Student: The target is an EthD domain-containing protein from Frankiaceae, and the binder is an 82-residue minibinder.

Target sequence: MIRLSVLYPKTEGATFDHDYYLNSHIPMACRMWGLTQVEVDRGIRGPYVAAAHFRFESMDELKKAMSADSSEISSDLANYTTITPVMQISELAD

Starting binder: MSAEERLEAEARELLEEIVERFRRLIREGRVSRNDVAMKSAFVNKFRSILRREAEKGGIPESVANSIIFDLLMELEERLQEA

The two are predicted to dock like this:
């Protein structure tokens, strides 16, 4: 099981629309990637203002999702933030 | 040269052109280093070209996905560091 974490660093002067992210962007990404579950975080303390964690059955499924024609997902980023996200790809430990 | 080797060679050439174009736009003051919309546009175009070239080359989908994924990660890193 693979986790893709998309993290939005706190940056002075940057903006992040949490409602759009949760209610518009995340549903679009899940629909495009064929995912039914995602954990979406609003930052309280630490280096990130927001995060989303997607689960894939394998690296092959993650590579398929990211290499697919997903321009709508990438283009939508500017609609909710000025922050360039950071990605972490991890294998679930258990 | 195999189809996979041709795709990778062409993709790396295109990757360098994109990075240089982004750097030039920054030097000219036309975009900032943190322009999310411009970086997304470059990444989307790069992906689209690579998908089309992989299909034209008859590269199996799983192999193409892996090649494209690795090149996308490299492009994103290069644009972040530009």
């Amino acid at each position: 099981m693979i986790r893709l974490s998309v993290l939005y660093p706190k940056t002075e002067g940057a903006t992040f629309d949490h409602d759009y992210y949760l209610n518009s962007h995340i549903p679009m990404a899940c629909r495009m990637w064929g995912l039914t579950q995602v954990e979406v975080d609003r930052g309280i303390r630490g280096p990130y203002v927001a995060a989303a964690h997607f689960r894939f059955e394998s690296m092959d499924e993650l590579k398929k999702a990211m290499s697919a024609d997903s321009s709508e997902i990438s283009s939508d980023l500017a609609n909710y933030t000025t922050i360039t996200p950071v990605m972490q790809i991890s294998e679930l430990a258990d | 040269m195999s189809a996979e080797e041709r795709l990778e060679a062409e993709a790396r050439e295109l990757l360098e052109e994109i990075v240089e174009r982004f750097r030039r736009l920054i030097r000219e003051g036309r975009v900032s280093r943190n322009d999310v919309a411009m970086k997304s546009a470059f990444v989307n175009k790069f992906r689209s070209i690579l998908r089309r070239e992989a299909e034209k080359g008859g590269i199996p989908e799983s192999v193409a996905n892996s090649i494209i994924f690795d090149l996308l990660m490299e492009l994103e890193e290069r644009l972040q560091e530009a």

What is the site like?

Tutor: It spans a stretch of helix and loop from the target's Met59 to Pro85, plus a strand carrying Met87 and Ile89. Methionines, serines and lysines there face the binder's second and third helices. Every structure and binding outcome we discuss is computed, not measured.

Student: What happens with valine in place of the binder's Phe69, on the third helix?

Tutor: Predicted affinity decreases sharply. Phenylalanine nestles among the target's Met59, Lys63, Met66 and Ile89, whereas the valine variant has no reliable placement on the target. Valine is probably too short to fill this largely nonpolar patch.

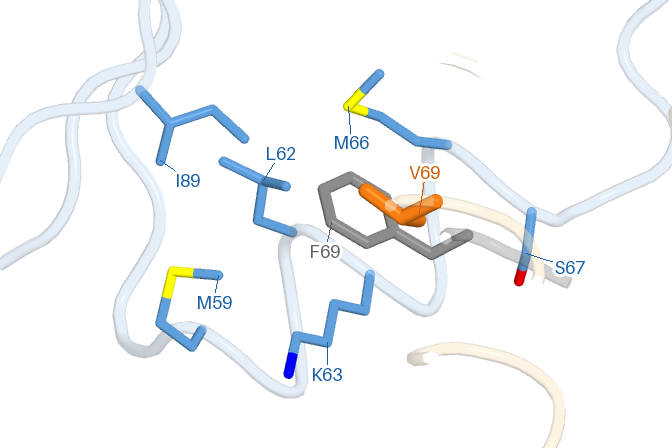
Valine (orange) in place of Phe69 (gray), with target residues in blue, including Met59, Lys63, Met66 and Ile89. Throughout, dashed lines are the polar contacts of just the one model drawn; some don't hold up in repeat predictions, and the text doesn't count them.

Student: And serine in place of Arg47, on the second helix?

Tutor: That ranks far worse. Arginine hydrogen-bonds to the backbone of the target's Met66 and lies against its Ser67. With serine the complex becomes uncertain, plausibly because so short a side chain cannot span that gap.

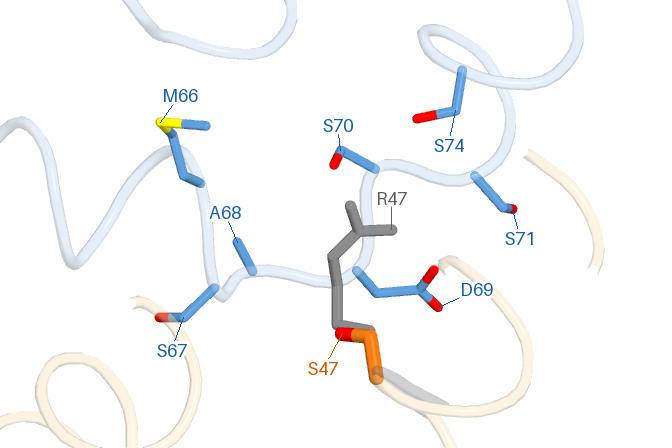
Serine in place of Arg47, overlaid on the earlier pose near target Met66 and Ser67.

Student: What about glycine in place of Ala11?

Tutor: Computed binding goes up, and this becomes the working design. The position is in the first helix, where neither residue keeps any contact with the target, so the contacts don't explain the gain.

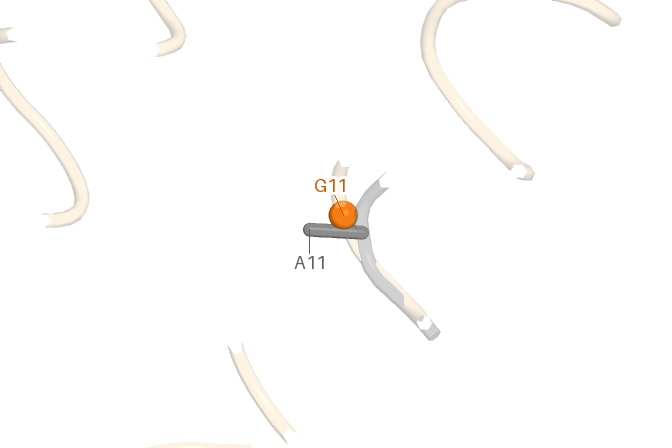
Glycine in place of Ala11, with no target residue near enough to show.

Student: How does glycine do in place of Asn65, on the third helix?

Tutor: It ranks worse. In the working design, asparagine rests against the target's Lys63 and Lys64 and hydrogen-bonds to its Ser67. Glycine only grazes Lys63 and Ser67, so the missing side chain is the likely cost.

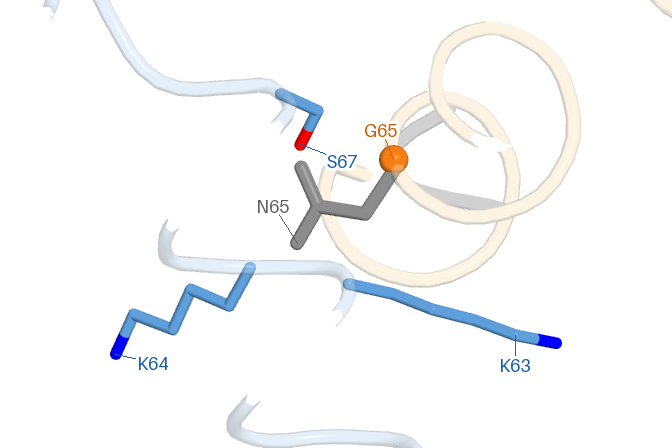
Glycine in place of Asn65, beside target Lys63, Lys64 and Ser67.

Student: Further along that helix, what does isoleucine in place of Leu72 do?

Tutor: Predicted affinity decreases. Both residues merely brush the target's Met66 and Ser67, but the binder's neighboring Met73 loses its contact with Met66. Isoleucine branches closer to the backbone, which may disturb the local fit.

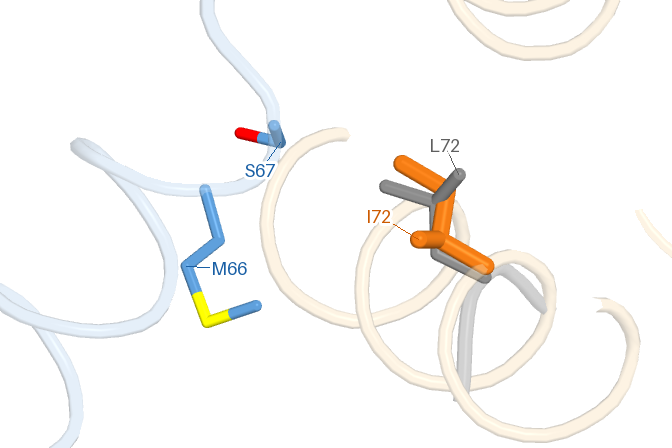
Isoleucine in place of Leu72, near target Met66 and Ser67.

Student: And asparagine in place of Phe69?

Tutor: Computed binding goes down steeply. The ring's contacts give way to a complex that cannot be modelled with confidence. A small polar amide seems a poor partner for the target's methionines and Ile89.

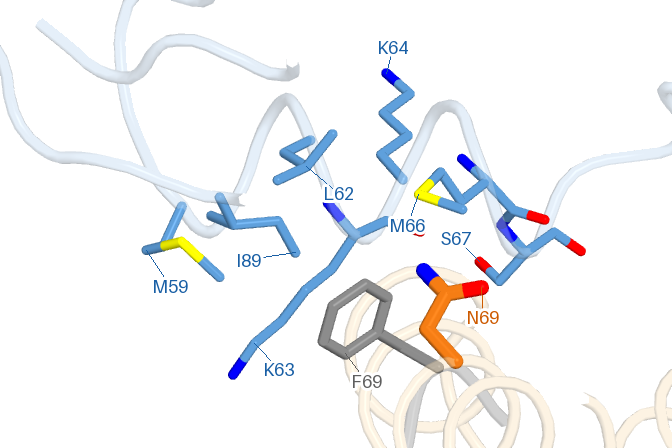
Asparagine in place of Phe69, overlaid on the earlier pose among target Met59, Met66 and Ile89.

Student: What about tryptophan in place of Phe69?

Tutor: It too ranks far worse, with no dependable pose. Being aromatic is evidently insufficient, and the double ring may be too bulky for the space phenylalanine occupies.

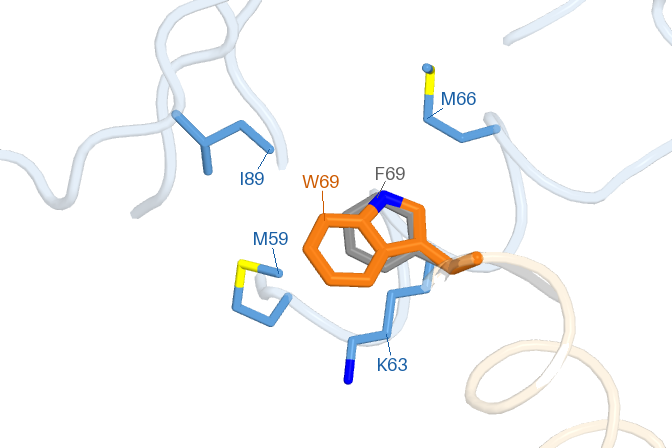
Tryptophan in place of Phe69, with target Met59, Lys63, Met66 and Ile89.

Student: On the second helix, how does threonine in place of Ser40 fare?

Tutor: Predicted affinity decreases. Threonine still touches the target's Ser74 but lacks serine's hydrogen bond to that residue's backbone. The binder's Asn44 also loses its bond to the backbone of target Ser71. The added methyl group perhaps shifts these polar partners out of line.

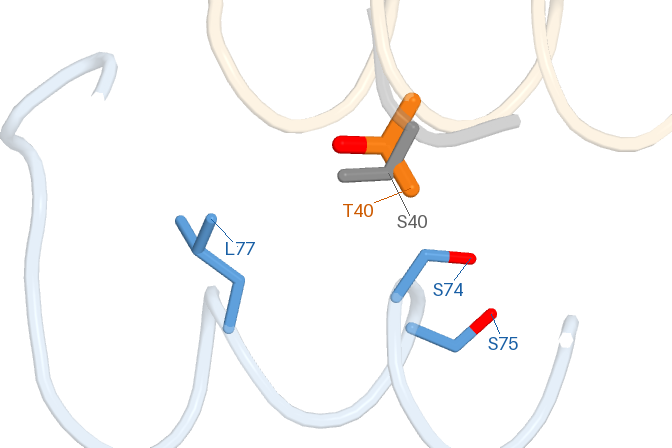
Threonine in place of Ser40, beside target Ser74, Ser75 and Leu77.

Student: And asparagine in place of Ser66, on the binder's third helix?

Tutor: The ranking is essentially unchanged, so serine stays. Either residue hydrogen-bonds to the target's Lys63. Nearby, the binder's Asn65 trades its hydrogen bond to target Ser67 for a backbone bond and close contact, and the backbone of binder Phe69 also bonds to Ser67, without evident net benefit.

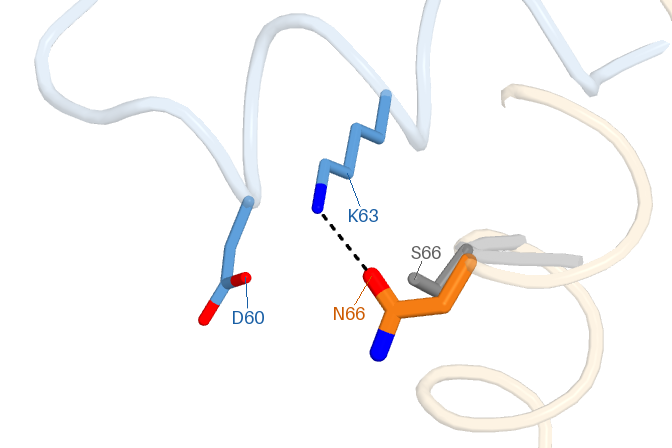
Asparagine in place of Ser66, near target Asp60 and Lys63.

Student: What comes of tyrosine in place of Phe69?

Tutor: Computed binding goes down, though less than with the other replacements there. Tyrosine keeps phenylalanine's partners and adds the target's Leu62, while the binder's Val36 loses contact with target Ile83. The ring apparently fits, but its hydroxyl may be costly to bury in nonpolar surroundings.

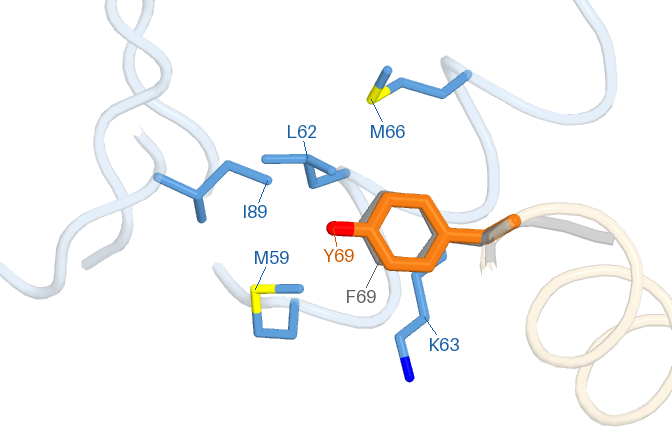
Tyrosine in place of Phe69, among target Met59, Leu62, Lys63, Met66 and Ile89.

Student: How about methionine in place of Lys39, on the second helix?

Tutor: Predicted affinity holds about level, and lysine is kept. Its hydrogen bond to the target's Thr84 becomes a glancing contact with methionine, and the binder's Asn44 loses its bond to the backbone of target Ser71. Neither bond looks essential, which suggests that the threonine variant suffers more from losing Ser40's own bond.

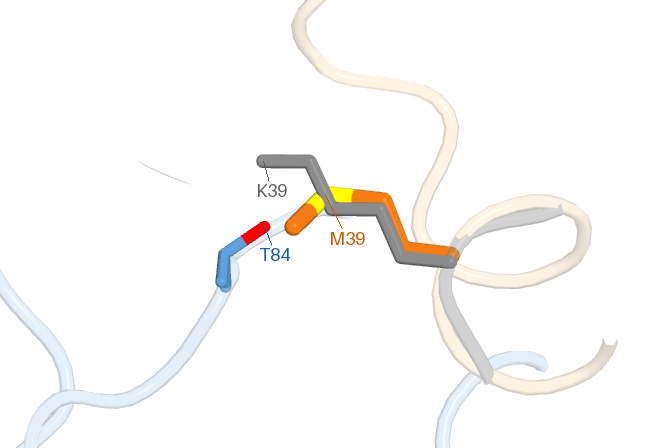
Methionine in place of Lys39, next to target Thr84.

Student: And phenylalanine in place of Leu72?

Tutor: This variant ranks worse. The ring settles against the target's Met66 and Met87, where leucine makes little contact. The binder's Arg47 gains a hydrogen bond to target Ser74, and its Phe69 reaches target Leu62. Yet binder Met73 loses contact with Met66, just as with isoleucine. That shared loss may matter, but it isn't established as the cause.

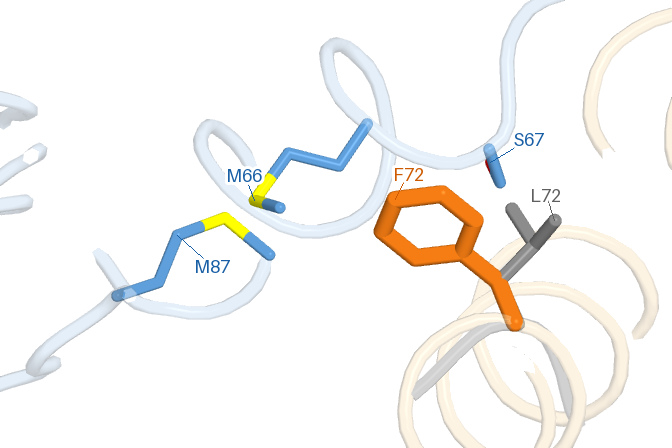
Phenylalanine in place of Leu72, with target Met66, Ser67 and Met87.

Student: What does glutamine in place of Ile68 do, on the third helix?

Tutor: Predicted affinity decreases greatly. Isoleucine leans on the target's Ser67, while the glutamine variant finds no convincing position. A compact nonpolar side chain may be needed to seat this helix, though that modest contact hardly explains so large a drop.

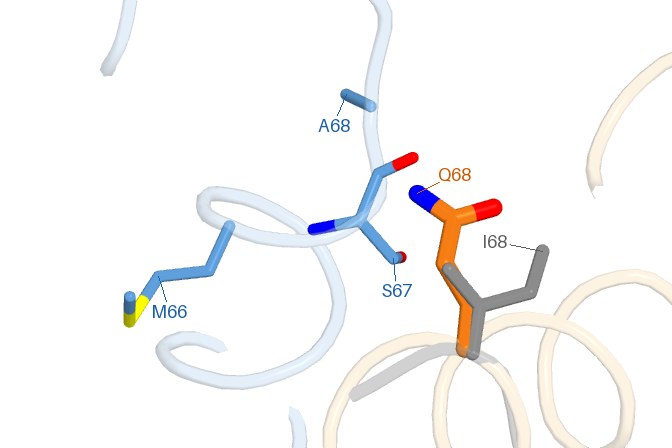
Glutamine in place of Ile68, overlaid on the earlier pose near target Met66, Ser67 and Ala68.

Student: And tyrosine in place of Glu76, on the same helix?

Tutor: Computed binding goes up markedly, and the mutation joins Gly11 in the working design. Glutamate scarcely reaches the target's Met87, whereas tyrosine lies against it. An aromatic ring probably suits that nonpolar, sulfur-bearing side chain much better than a carboxylate does. The binder's Asn65 and Phe69 also rearrange their contacts with target Ser67, but the same shift brings no gain in the Asn66 variant, so the ring is the likelier cause.

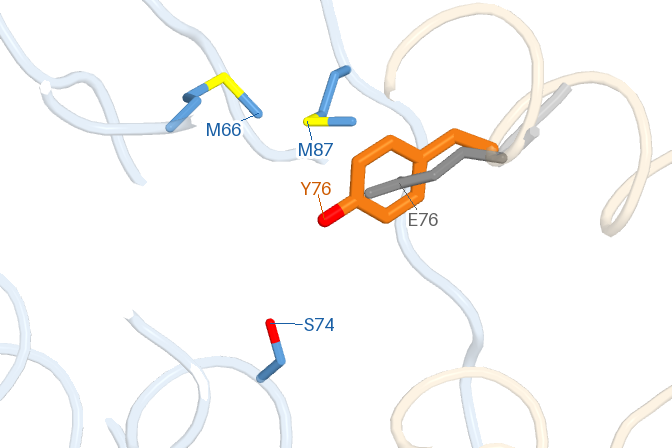
Tyrosine in place of Glu76, with target Met66, Ser74 and Met87.

Student: What about aspartate in place of the binder's Ser66?

Tutor: It ranks about the same and isn't carried forward. The hydrogen bond to the target's Lys63 becomes a salt bridge. Losses elsewhere may offset that: binder Val36 leaves target Ile83, and binder Asn44 and Arg51 lose hydrogen bonds to the target's Ser74 and Ser67 backbone, respectively.

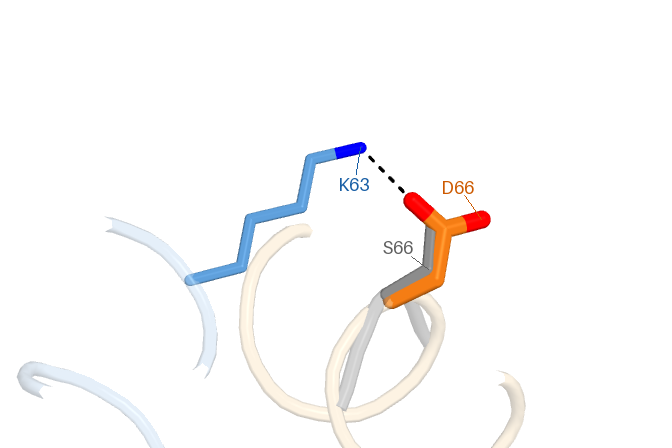
Aspartate in place of Ser66, beside target Lys63.

Student: And arginine in place of Ser62, on the binder's third helix?

Tutor: Computed binding hardly moves, so serine remains. Serine has no lasting target contact, while arginine reaches the target's Asp60 and forms a salt bridge. Such pairs often yield little when water competes for the charges, which may apply here.

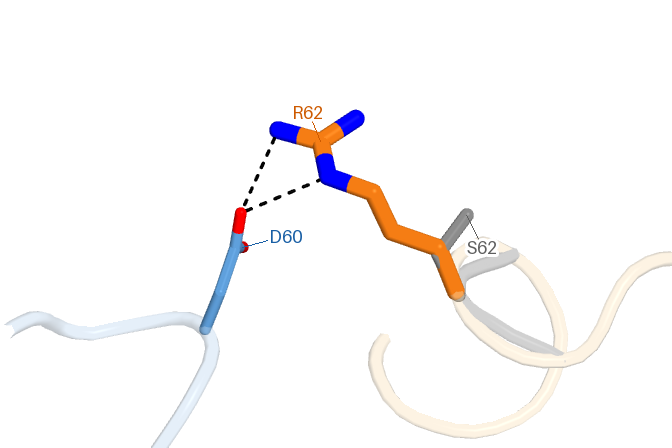
Arginine in place of Ser62, beside target Asp60.

Student: How does leucine in place of Arg47 turn out?

Tutor: It ranks far worse. Leucine only skims the target's Met66 and Ser67 and cannot make arginine's hydrogen bond to the backbone. Binder Leu72 gains contact with Met66, while binder Asn44 loses its bond to target Ser71's backbone. Taken with the serine variant, this suggests the position needs both reach and a hydrogen-bond donor.

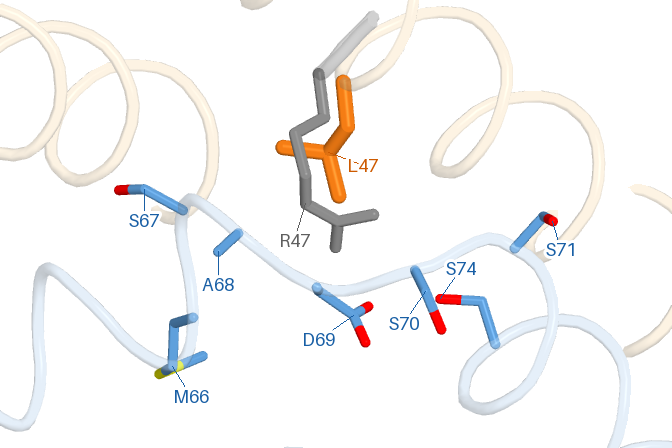
Leucine in place of Arg47, near target Met66, Ser67, Ser71 and Ser74.

Student: Which design is best overall?

Tutor: The one with glycine in place of Ala11 and tyrosine in place of Glu76. It ranks far better than the start, and its interface is predicted with confidence.

Final binder: MSAEERLEAEGRELLEEIVERFRRLIREGRVSRNDVAMKSAFVNKFRSILRREAEKGGIPESVANSIIFDLLMELYERLQEA

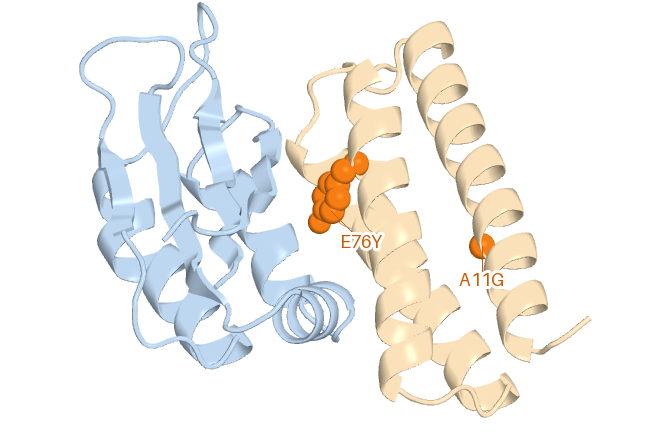
The final complex, with the target pale blue, the binder pale orange and the changed residues, Gly11 and Tyr76, as orange spheres.

Student: So what does this target want from a binder?

Tutor: The predictions favor well-fitted rings on the third helix: Phe69 among the target's Met59, Met66 and Ile89, and Tyr76 against its Met87. Around them, they favor keeping the binder's Asn65, Ile68 and Leu72. On the second helix, they favor donors that reach the target's backbone, namely long Arg47 for Met66 and small Ser40 for Ser74. Away from the interface, binder Gly11 is preferred for reasons that remain unclear.

New salt bridges from binder positions 62 and 66 bring no clear predicted gain. The predictions weigh against shrinking, enlarging or adding polarity to Phe69, shortening Arg47, making Ile68 polar, stripping Asn65 of its side chain, branching near the backbone at 40 or 72, and putting phenylalanine at 72.